Minibinder variants against a bacterial polymerase nucleotidyl transferase domain-containing protein

Target sequence: MSEPLIQKKIDEMVRRIVERFHPEKIILFGSHARGAAGPDSDVDLLVVMHVRGSRRQKATEIDLSLSDREIPLDLLVVTPEQFARERDMIGTVIRPAAHEGKVLYERAA

Starting binder, 90 residues: GVKFYFYSDNDYLKIRIAYDKKYKDRYYSRKDPDYSGTYTKKEAKEELKKALKKAGVESEKDKKEILKAFDKLAKELPDNNKIDVYIYGK

Predicted starting complex, target first:
Amino acid sequence: MSEPLIQKKIDEMVRRIVERFHPEKIILFGSHARGAAGPDSDVDLLVVMHVRGSRRQKATEIDLSLSDREIPLDLLVVTPEQFARERDMIGTVIRPAAHEGKVLYERAA
Amino acid sequence: GVKFYFYSDNDYLKIRIAYDKKYKDRYYSRKDPDYSGTYTKKEAKEELKKALKKAGVESEKDKKEILKAFDKLAKELPDNNKIDVYIYGK
């Protein structure tokens, strides 16, 4: 799959997430964000959104809504409060996403 | 070296430790871990200390900051909650 086609599929997933789940921010991170993705690399997305329950269950819900995707996806859901708290905390998965990731969507203030 | 990260969610904390280079660029893996289990906070911290020693994390400052971050996240769990530890490539 060519690089422009992969980006088109990522953009489509982002649009679908925004339309249905209304996140505050979506960040691409990991190997795709660094330009180091191989054929087995997952697309890593961090979805920052308000959640009134299990963030893991919300991540599963979003992942299932994209089950027709043609590329591998790893998706994490965090709240804005968690993102703010952990973005500079060494060891967390959020820190590399915040510092090395590419913001693909951010809700206007 | 060794790669690890912390993931937290409400009353849940997971530590992923990858000892093998082939797992270092994955934040999630579709492959089952070589070892996994639910650990007490003390047991999980000891496993993290082993990983930091093996990783060659050179700065004692960095080791202390990583352990401080673990303690902060673990403190937010209820006292009896366990921590999921996933180990790859050990």

The site on this nucleotidyl transferase domain protein includes a largely nonpolar stretch from M89 to V93, the neighboring helix residues Q82, R85 and E86, a strand carrying D74, L76 and V77, and the basic pair R55 and R56. The binder meets it with strand 1, helix 2 and its loops. All structures and binding changes here are computational predictions, not experimental observations. Each round mutates the current lead, initially the starting binder, and is compared with it.

1. With Y to D at position 5 installed, the binder is predicted to be equivalent. Either side chain on strand 1 rests against target V93, so that contact does not seem to need a ring. Binder F6 and Y27 lose some packing, and the mutation is not kept.

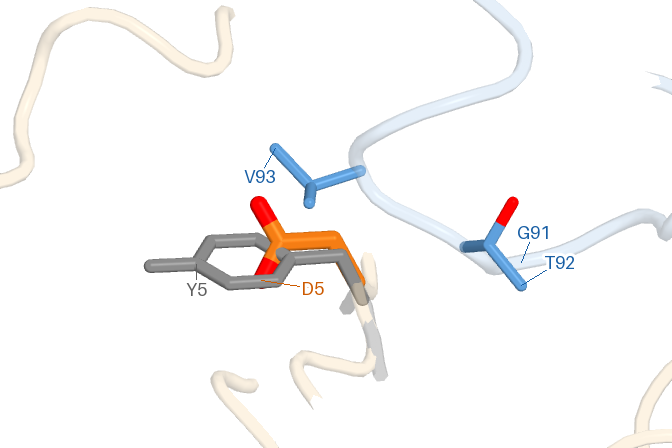
Y to D at position 5 near target G91, T92 and V93, with the old side chain gray, the new one orange and target residues blue. Dashes in these pictures mark polar contacts in a single prediction; only those that persist from model to model count as bonds in the text.

2. The change of D to L at position 9 seems to hurt predicted binding. This loop aspartate forms salt bridges with target R55 and R56 and hydrogen bonds to their backbone. A leucine side chain can do neither, though the variant has no reliable pose to confirm the cause.

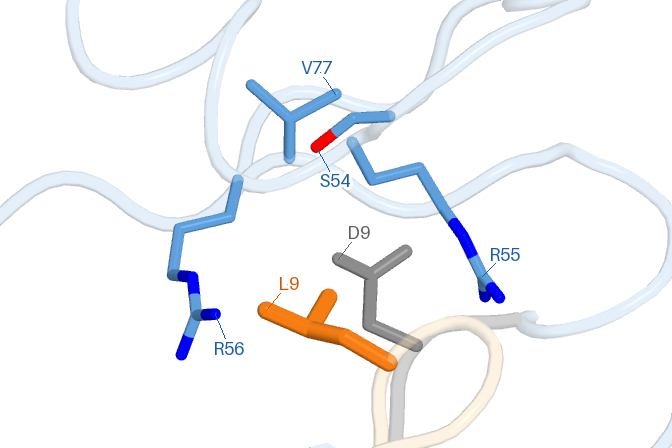
D to L at position 9, with target S54, R55, R56 and V77.

3. My expectation is that I to W at position 66 leaves binding about unchanged. On helix 2, tryptophan keeps the contact with target I90 and reaches G91. Binder E65 gains packing while F6 loses some, and the extra bulk brings no evident benefit.

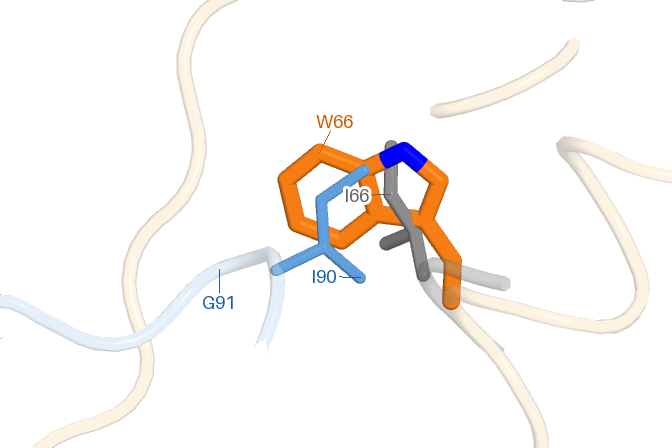
I to W at position 66, with target I90 and G91.

4. Bearing R to L at position 30, the binder is predicted to bind far less strongly. The loop arginine pairs with target D42, a salt bridge leucine cannot make. The variant cannot be placed with confidence, so the cause remains uncertain.

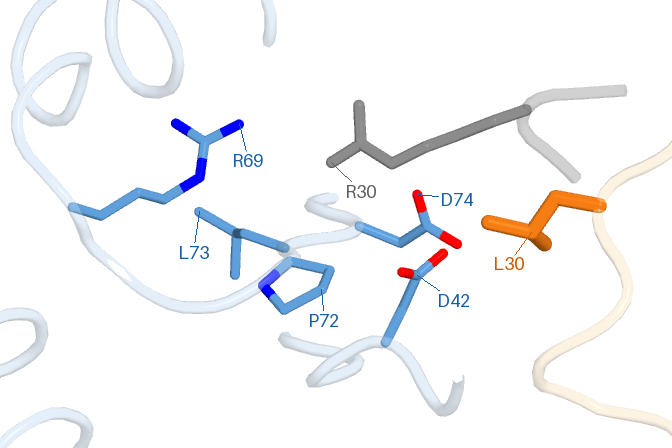
R to L at position 30, laid onto the earlier design's pose, with target D42, R69, P72, L73 and D74.

5. The variant with L to D at position 73 is computed to be a much weaker binder than the current lead. The helix 2 leucine lies against target M89. No dependable pose emerges for aspartate, but putting a charge into this nonpolar contact is probably costly.

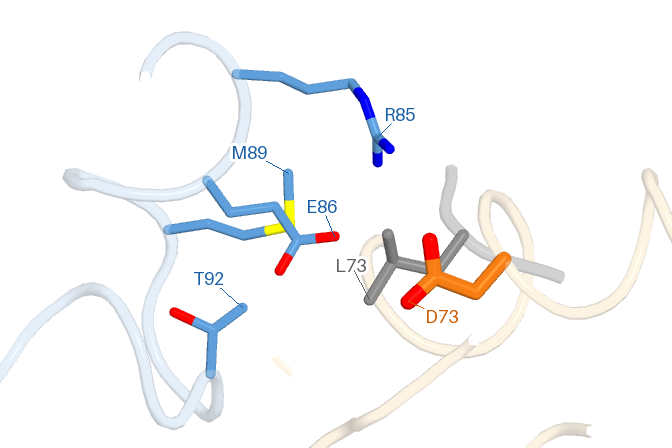
L to D at position 73, with target R85, E86, M89 and T92.

6. For R to Y at position 30, the prediction is about the same binding. Tyrosine gives up the salt bridge to target D42 without finding a lasting contact, and binder Y7 leaves target R56. Loss of the bridge alone therefore seems insufficient to explain round 4.

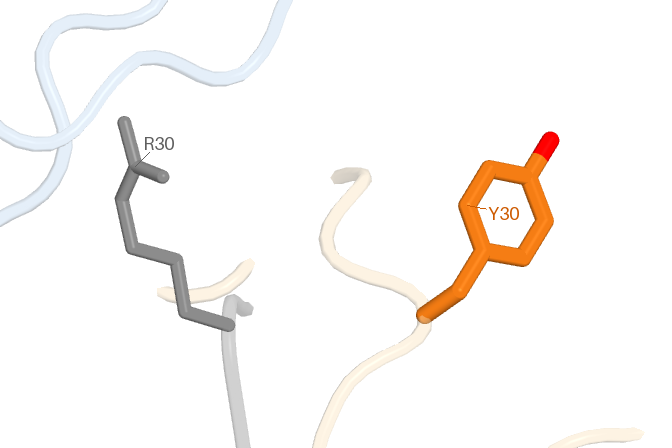
R to Y at position 30, with the old binder laid onto the new pose and no target residue near enough to draw.

7. With E to I at position 65 and K to I at position 72 installed, the binder is predicted to be inferior. In the current lead, these helix 2 residues graze target I90 and rest on target M89, respectively. The new pose is uncertain, and neither mutation can be singled out.

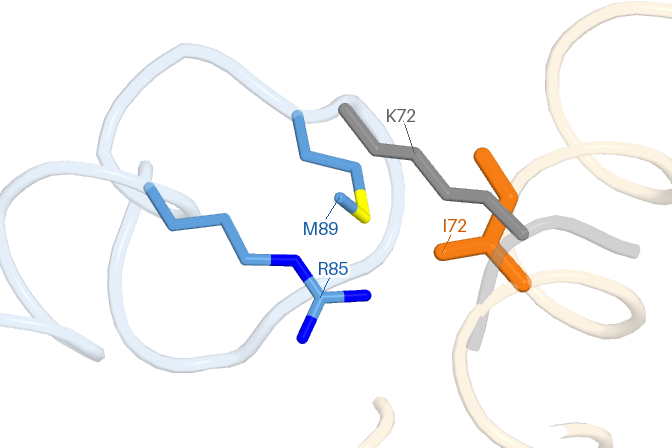
K to I at position 72, with target R85 and M89.

8. The change of K to L at position 72 seems to do little to modelled binding. Leucine does not hold the contact with target M89, suggesting that lysine's packing is dispensable. Elsewhere, binder E65 settles against target I90 and binder F6 leaves target T92.

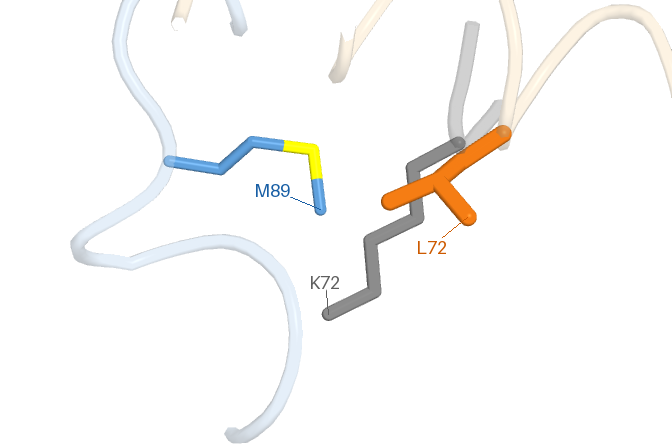
K to L at position 72, with target M89.

9. My expectation is that F to M at position 6 strengthens binding. This strand 1 residue keeps its backbone hydrogen bonds to target G91 and V93 and its packing against G91, but loses target T92. Flexible methionine may fit more easily than a rigid ring, although the contacts do not explain the gain. This variant becomes the current lead.

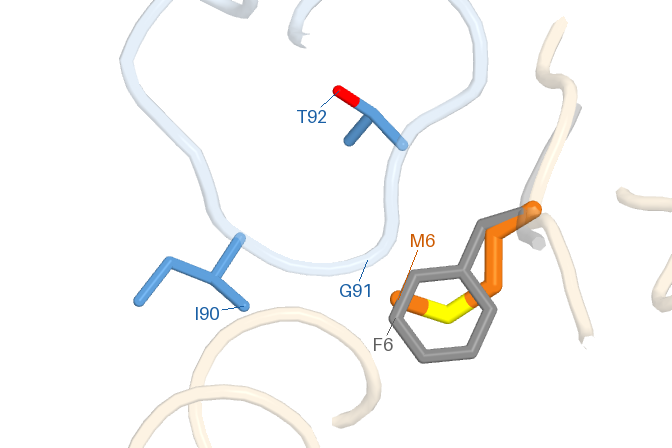
F to M at position 6, with target I90, G91 and T92.

10. Bearing I to V at position 66, the binder is predicted to bind with similar strength. Valine is a carbon smaller yet still reaches target I90. Together with round 3, this suggests that nonpolar side chains of quite different sizes serve here.

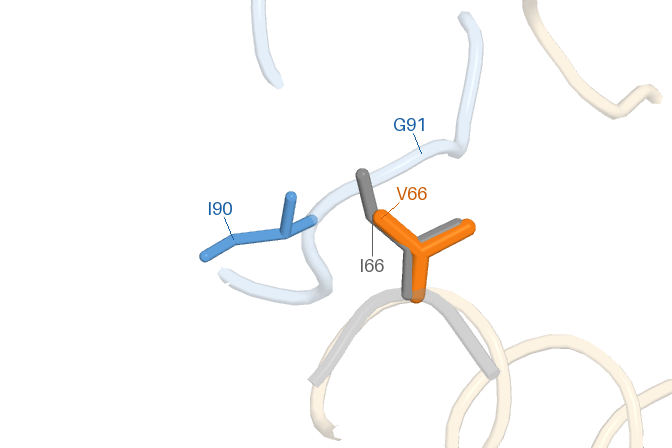
I to V at position 66, with target I90 and G91.

11. The variant with S to R at position 29 is computed to bind much like the current lead. The loop serine only brushes target D74, whereas arginine lies against target D42 and forms a salt bridge. Binder K72 loses target M89, and the new charge pair yields no net advantage.

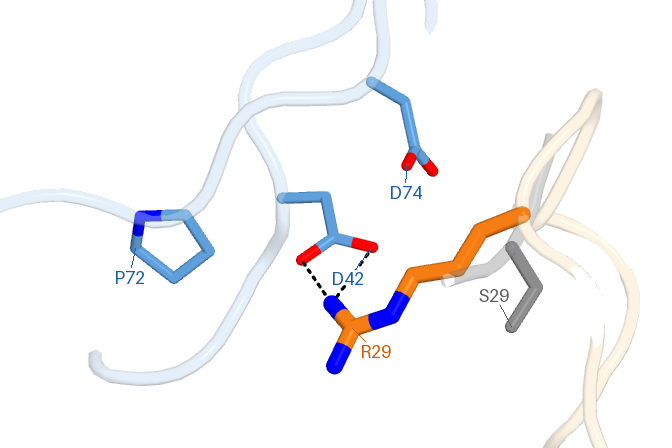
S to R at position 29, with target D42, P72 and D74.

12. For D to I at position 9, the prediction is far worse binding. In the current lead, aspartate hydrogen bonds to the backbone of target R55 and R56 and pairs with the R55 charge. Branched, nonpolar isoleucine may crowd that backbone, but there is no trustworthy pose to check.

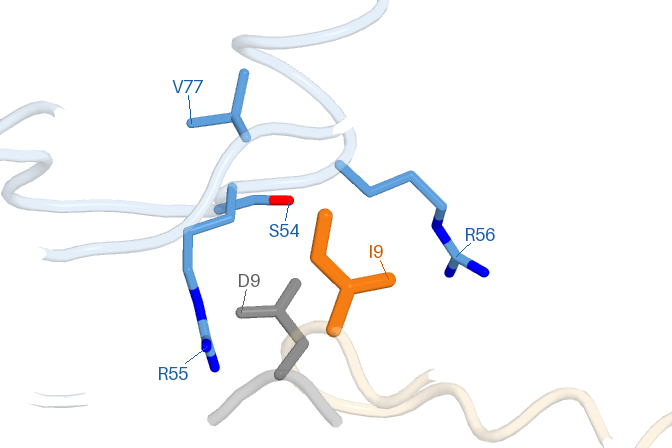
D to I at position 9, with target S54, R55, R56 and V77.

13. With D to E at position 9 installed, the binder is predicted to be inferior. Glutamate touches target R55 and R56 and keeps the bond to the R56 backbone, but loses the hydrogen bond and salt bridge to R55. Since the charge is unchanged, extra length is the likely problem.

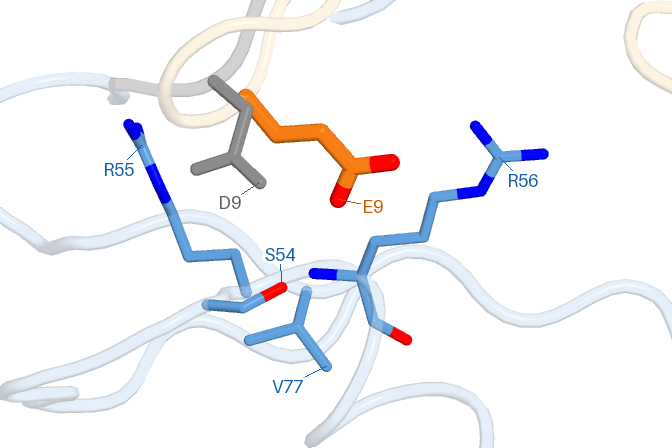
D to E at position 9, with target S54, R55, R56 and V77.

14. The change of D to Y at position 9 seems to hurt modelled binding. A large ring replaces the short acid beside target R55 and R56. Its placement is unresolved, but the result is consistent with limited room.

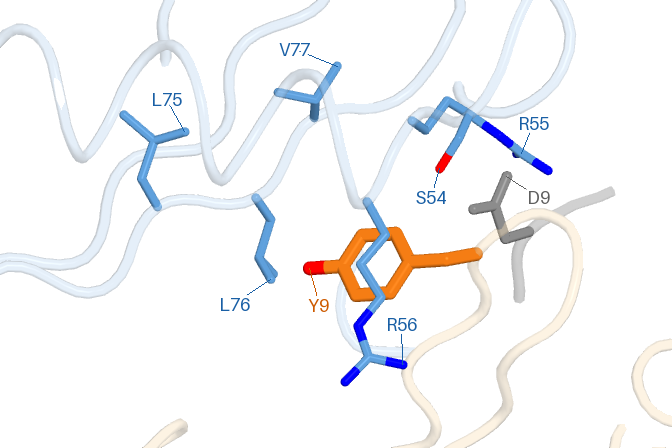
D to Y at position 9, with target S54 to R56 and L75 to V77.

15. My expectation is that M to I at position 6, together with D to Y at position 9, weakens binding. Isoleucine preserves methionine's contacts, while tyrosine merely leans on target R56. Binder Y7 and S8 lose hydrogen bonds to target V77, Q82 and E86, and new links from binder N10 to target G53 and binder E76 to target R85 apparently do not compensate. Tyrosine alone is already unfavorable, so isoleucine's share is unclear.

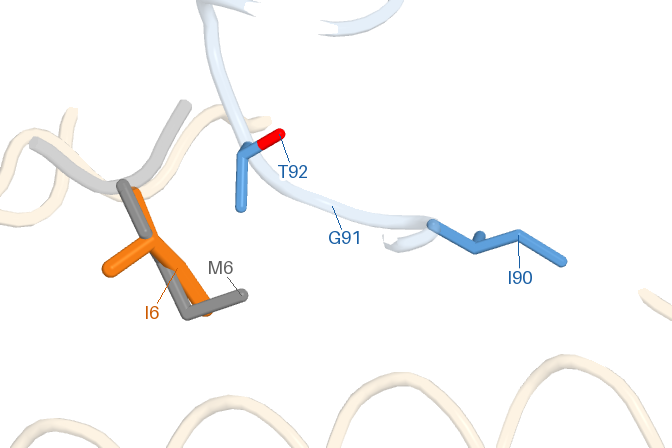
M to I at position 6, with target I90, G91 and T92.

16. Bearing N to G at position 10, the binder is predicted to bind more strongly. The loop asparagine's hydrogen bond to target R55 gives way to a glancing touch. Binder S8 also loses hydrogen bonds to target Q82 and E86, as does binder D9 to the target R55 backbone. These losses do not explain the gain; glycine may let the loop turn with less strain. This variant becomes the current lead.

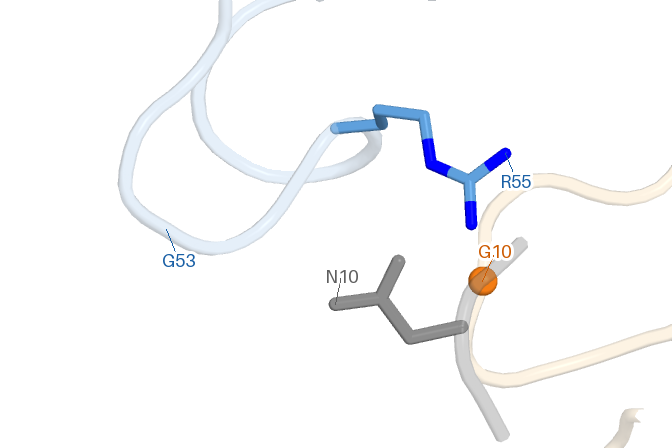
N to G at position 10, with target G53 and R55.

17. The variant with G to E at position 10 is computed to be a weaker binder than the current lead. Glutamate only skims target G53 and R55, although the hydrogen bonds just lost by binder S8 and D9 return. Loop geometry may matter more here than those bonds.

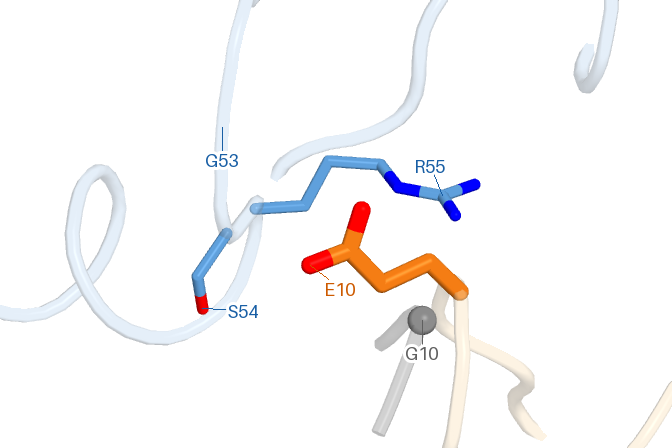
G to E at position 10, with target G53, S54 and R55.

18. For Y to D at position 5 combined with A to N at position 69, the prediction is better binding. Binder D5 still meets target V93. On helix 2, asparagine retains alanine's contact with target M89 and adds a hydrogen bond to the target I90 backbone. That bond is a plausible cause, since D5 alone is neutral in round 1, but the background differs and N69 is not tested alone. Both mutations enter the current lead.

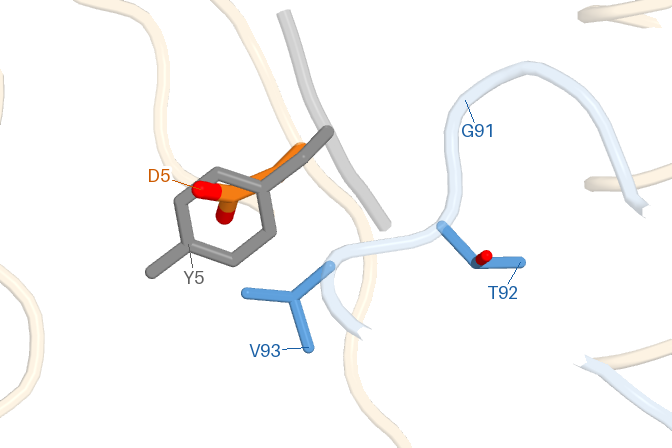
Y to D at position 5, with target G91, T92 and V93.

19. With D to A at position 9 installed, the binder is predicted to be equivalent. By now aspartate only rests against target R56, and alanine uses its own backbone to hydrogen bond to target R55. Binder S29 gains a backbone bond to target D42, and binder K14 no longer sits near the like charge of target R56. A small neutral residue seems sufficient in this background, but the current lead stands.

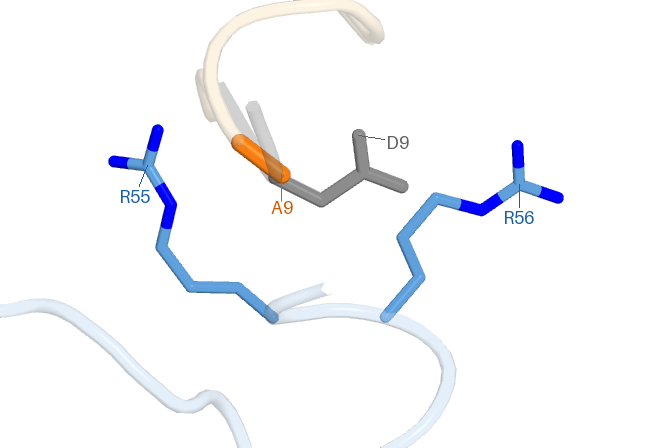
D to A at position 9, with target R55 and R56.

The best design is the round 18 variant, carrying D5, M6, G10 and N69. It is predicted to bind far better than the start, with a confidently modelled interface.

Final sequence: GVKFDMYSDGDYLKIRIAYDKKYKDRYYSRKDPDYSGTYTKKEAKEELKKALKKAGVESEKDKKEILKNFDKLAKELPDNNKIDVYIYGK

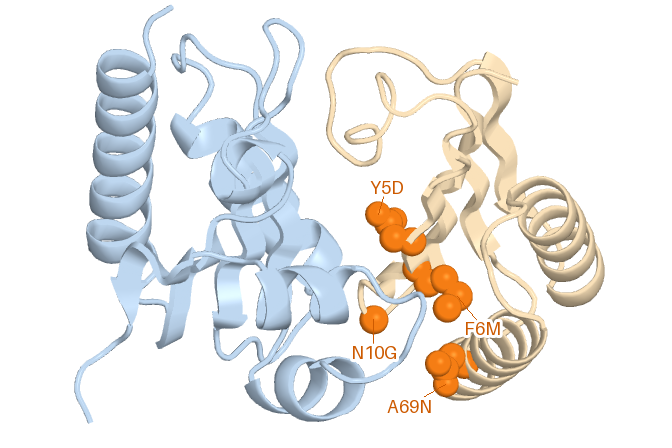
The whole final complex, with the target pale blue, the binder pale orange and side chains that differ from the start as orange spheres.

The predictions favor a binder whose strand 1 pairs with the backbone of target G91 and V93 through position 6, where methionine outperforms phenylalanine. Alongside it, binder Y7 covers target L76 and V93 and bonds to the V77 backbone. Helix 2 should cover target M89 and I90, with a nonpolar residue at 66, leucine rather than aspartate at 73, and a hydrogen-bonding asparagine at 69, favored in combination with D5. Salt bridges from binder R16 to target D74 and binder E76 to target R85 also appear in the final model, though their value is untested.

Near target R55 and R56, the predictions favor a compact binder loop, with glycine at 10 and aspartate at 9, or alanine in the final background. They argue against larger side chains at 9, glutamate at 10, leucine at 30 and paired isoleucines at 65 and 72.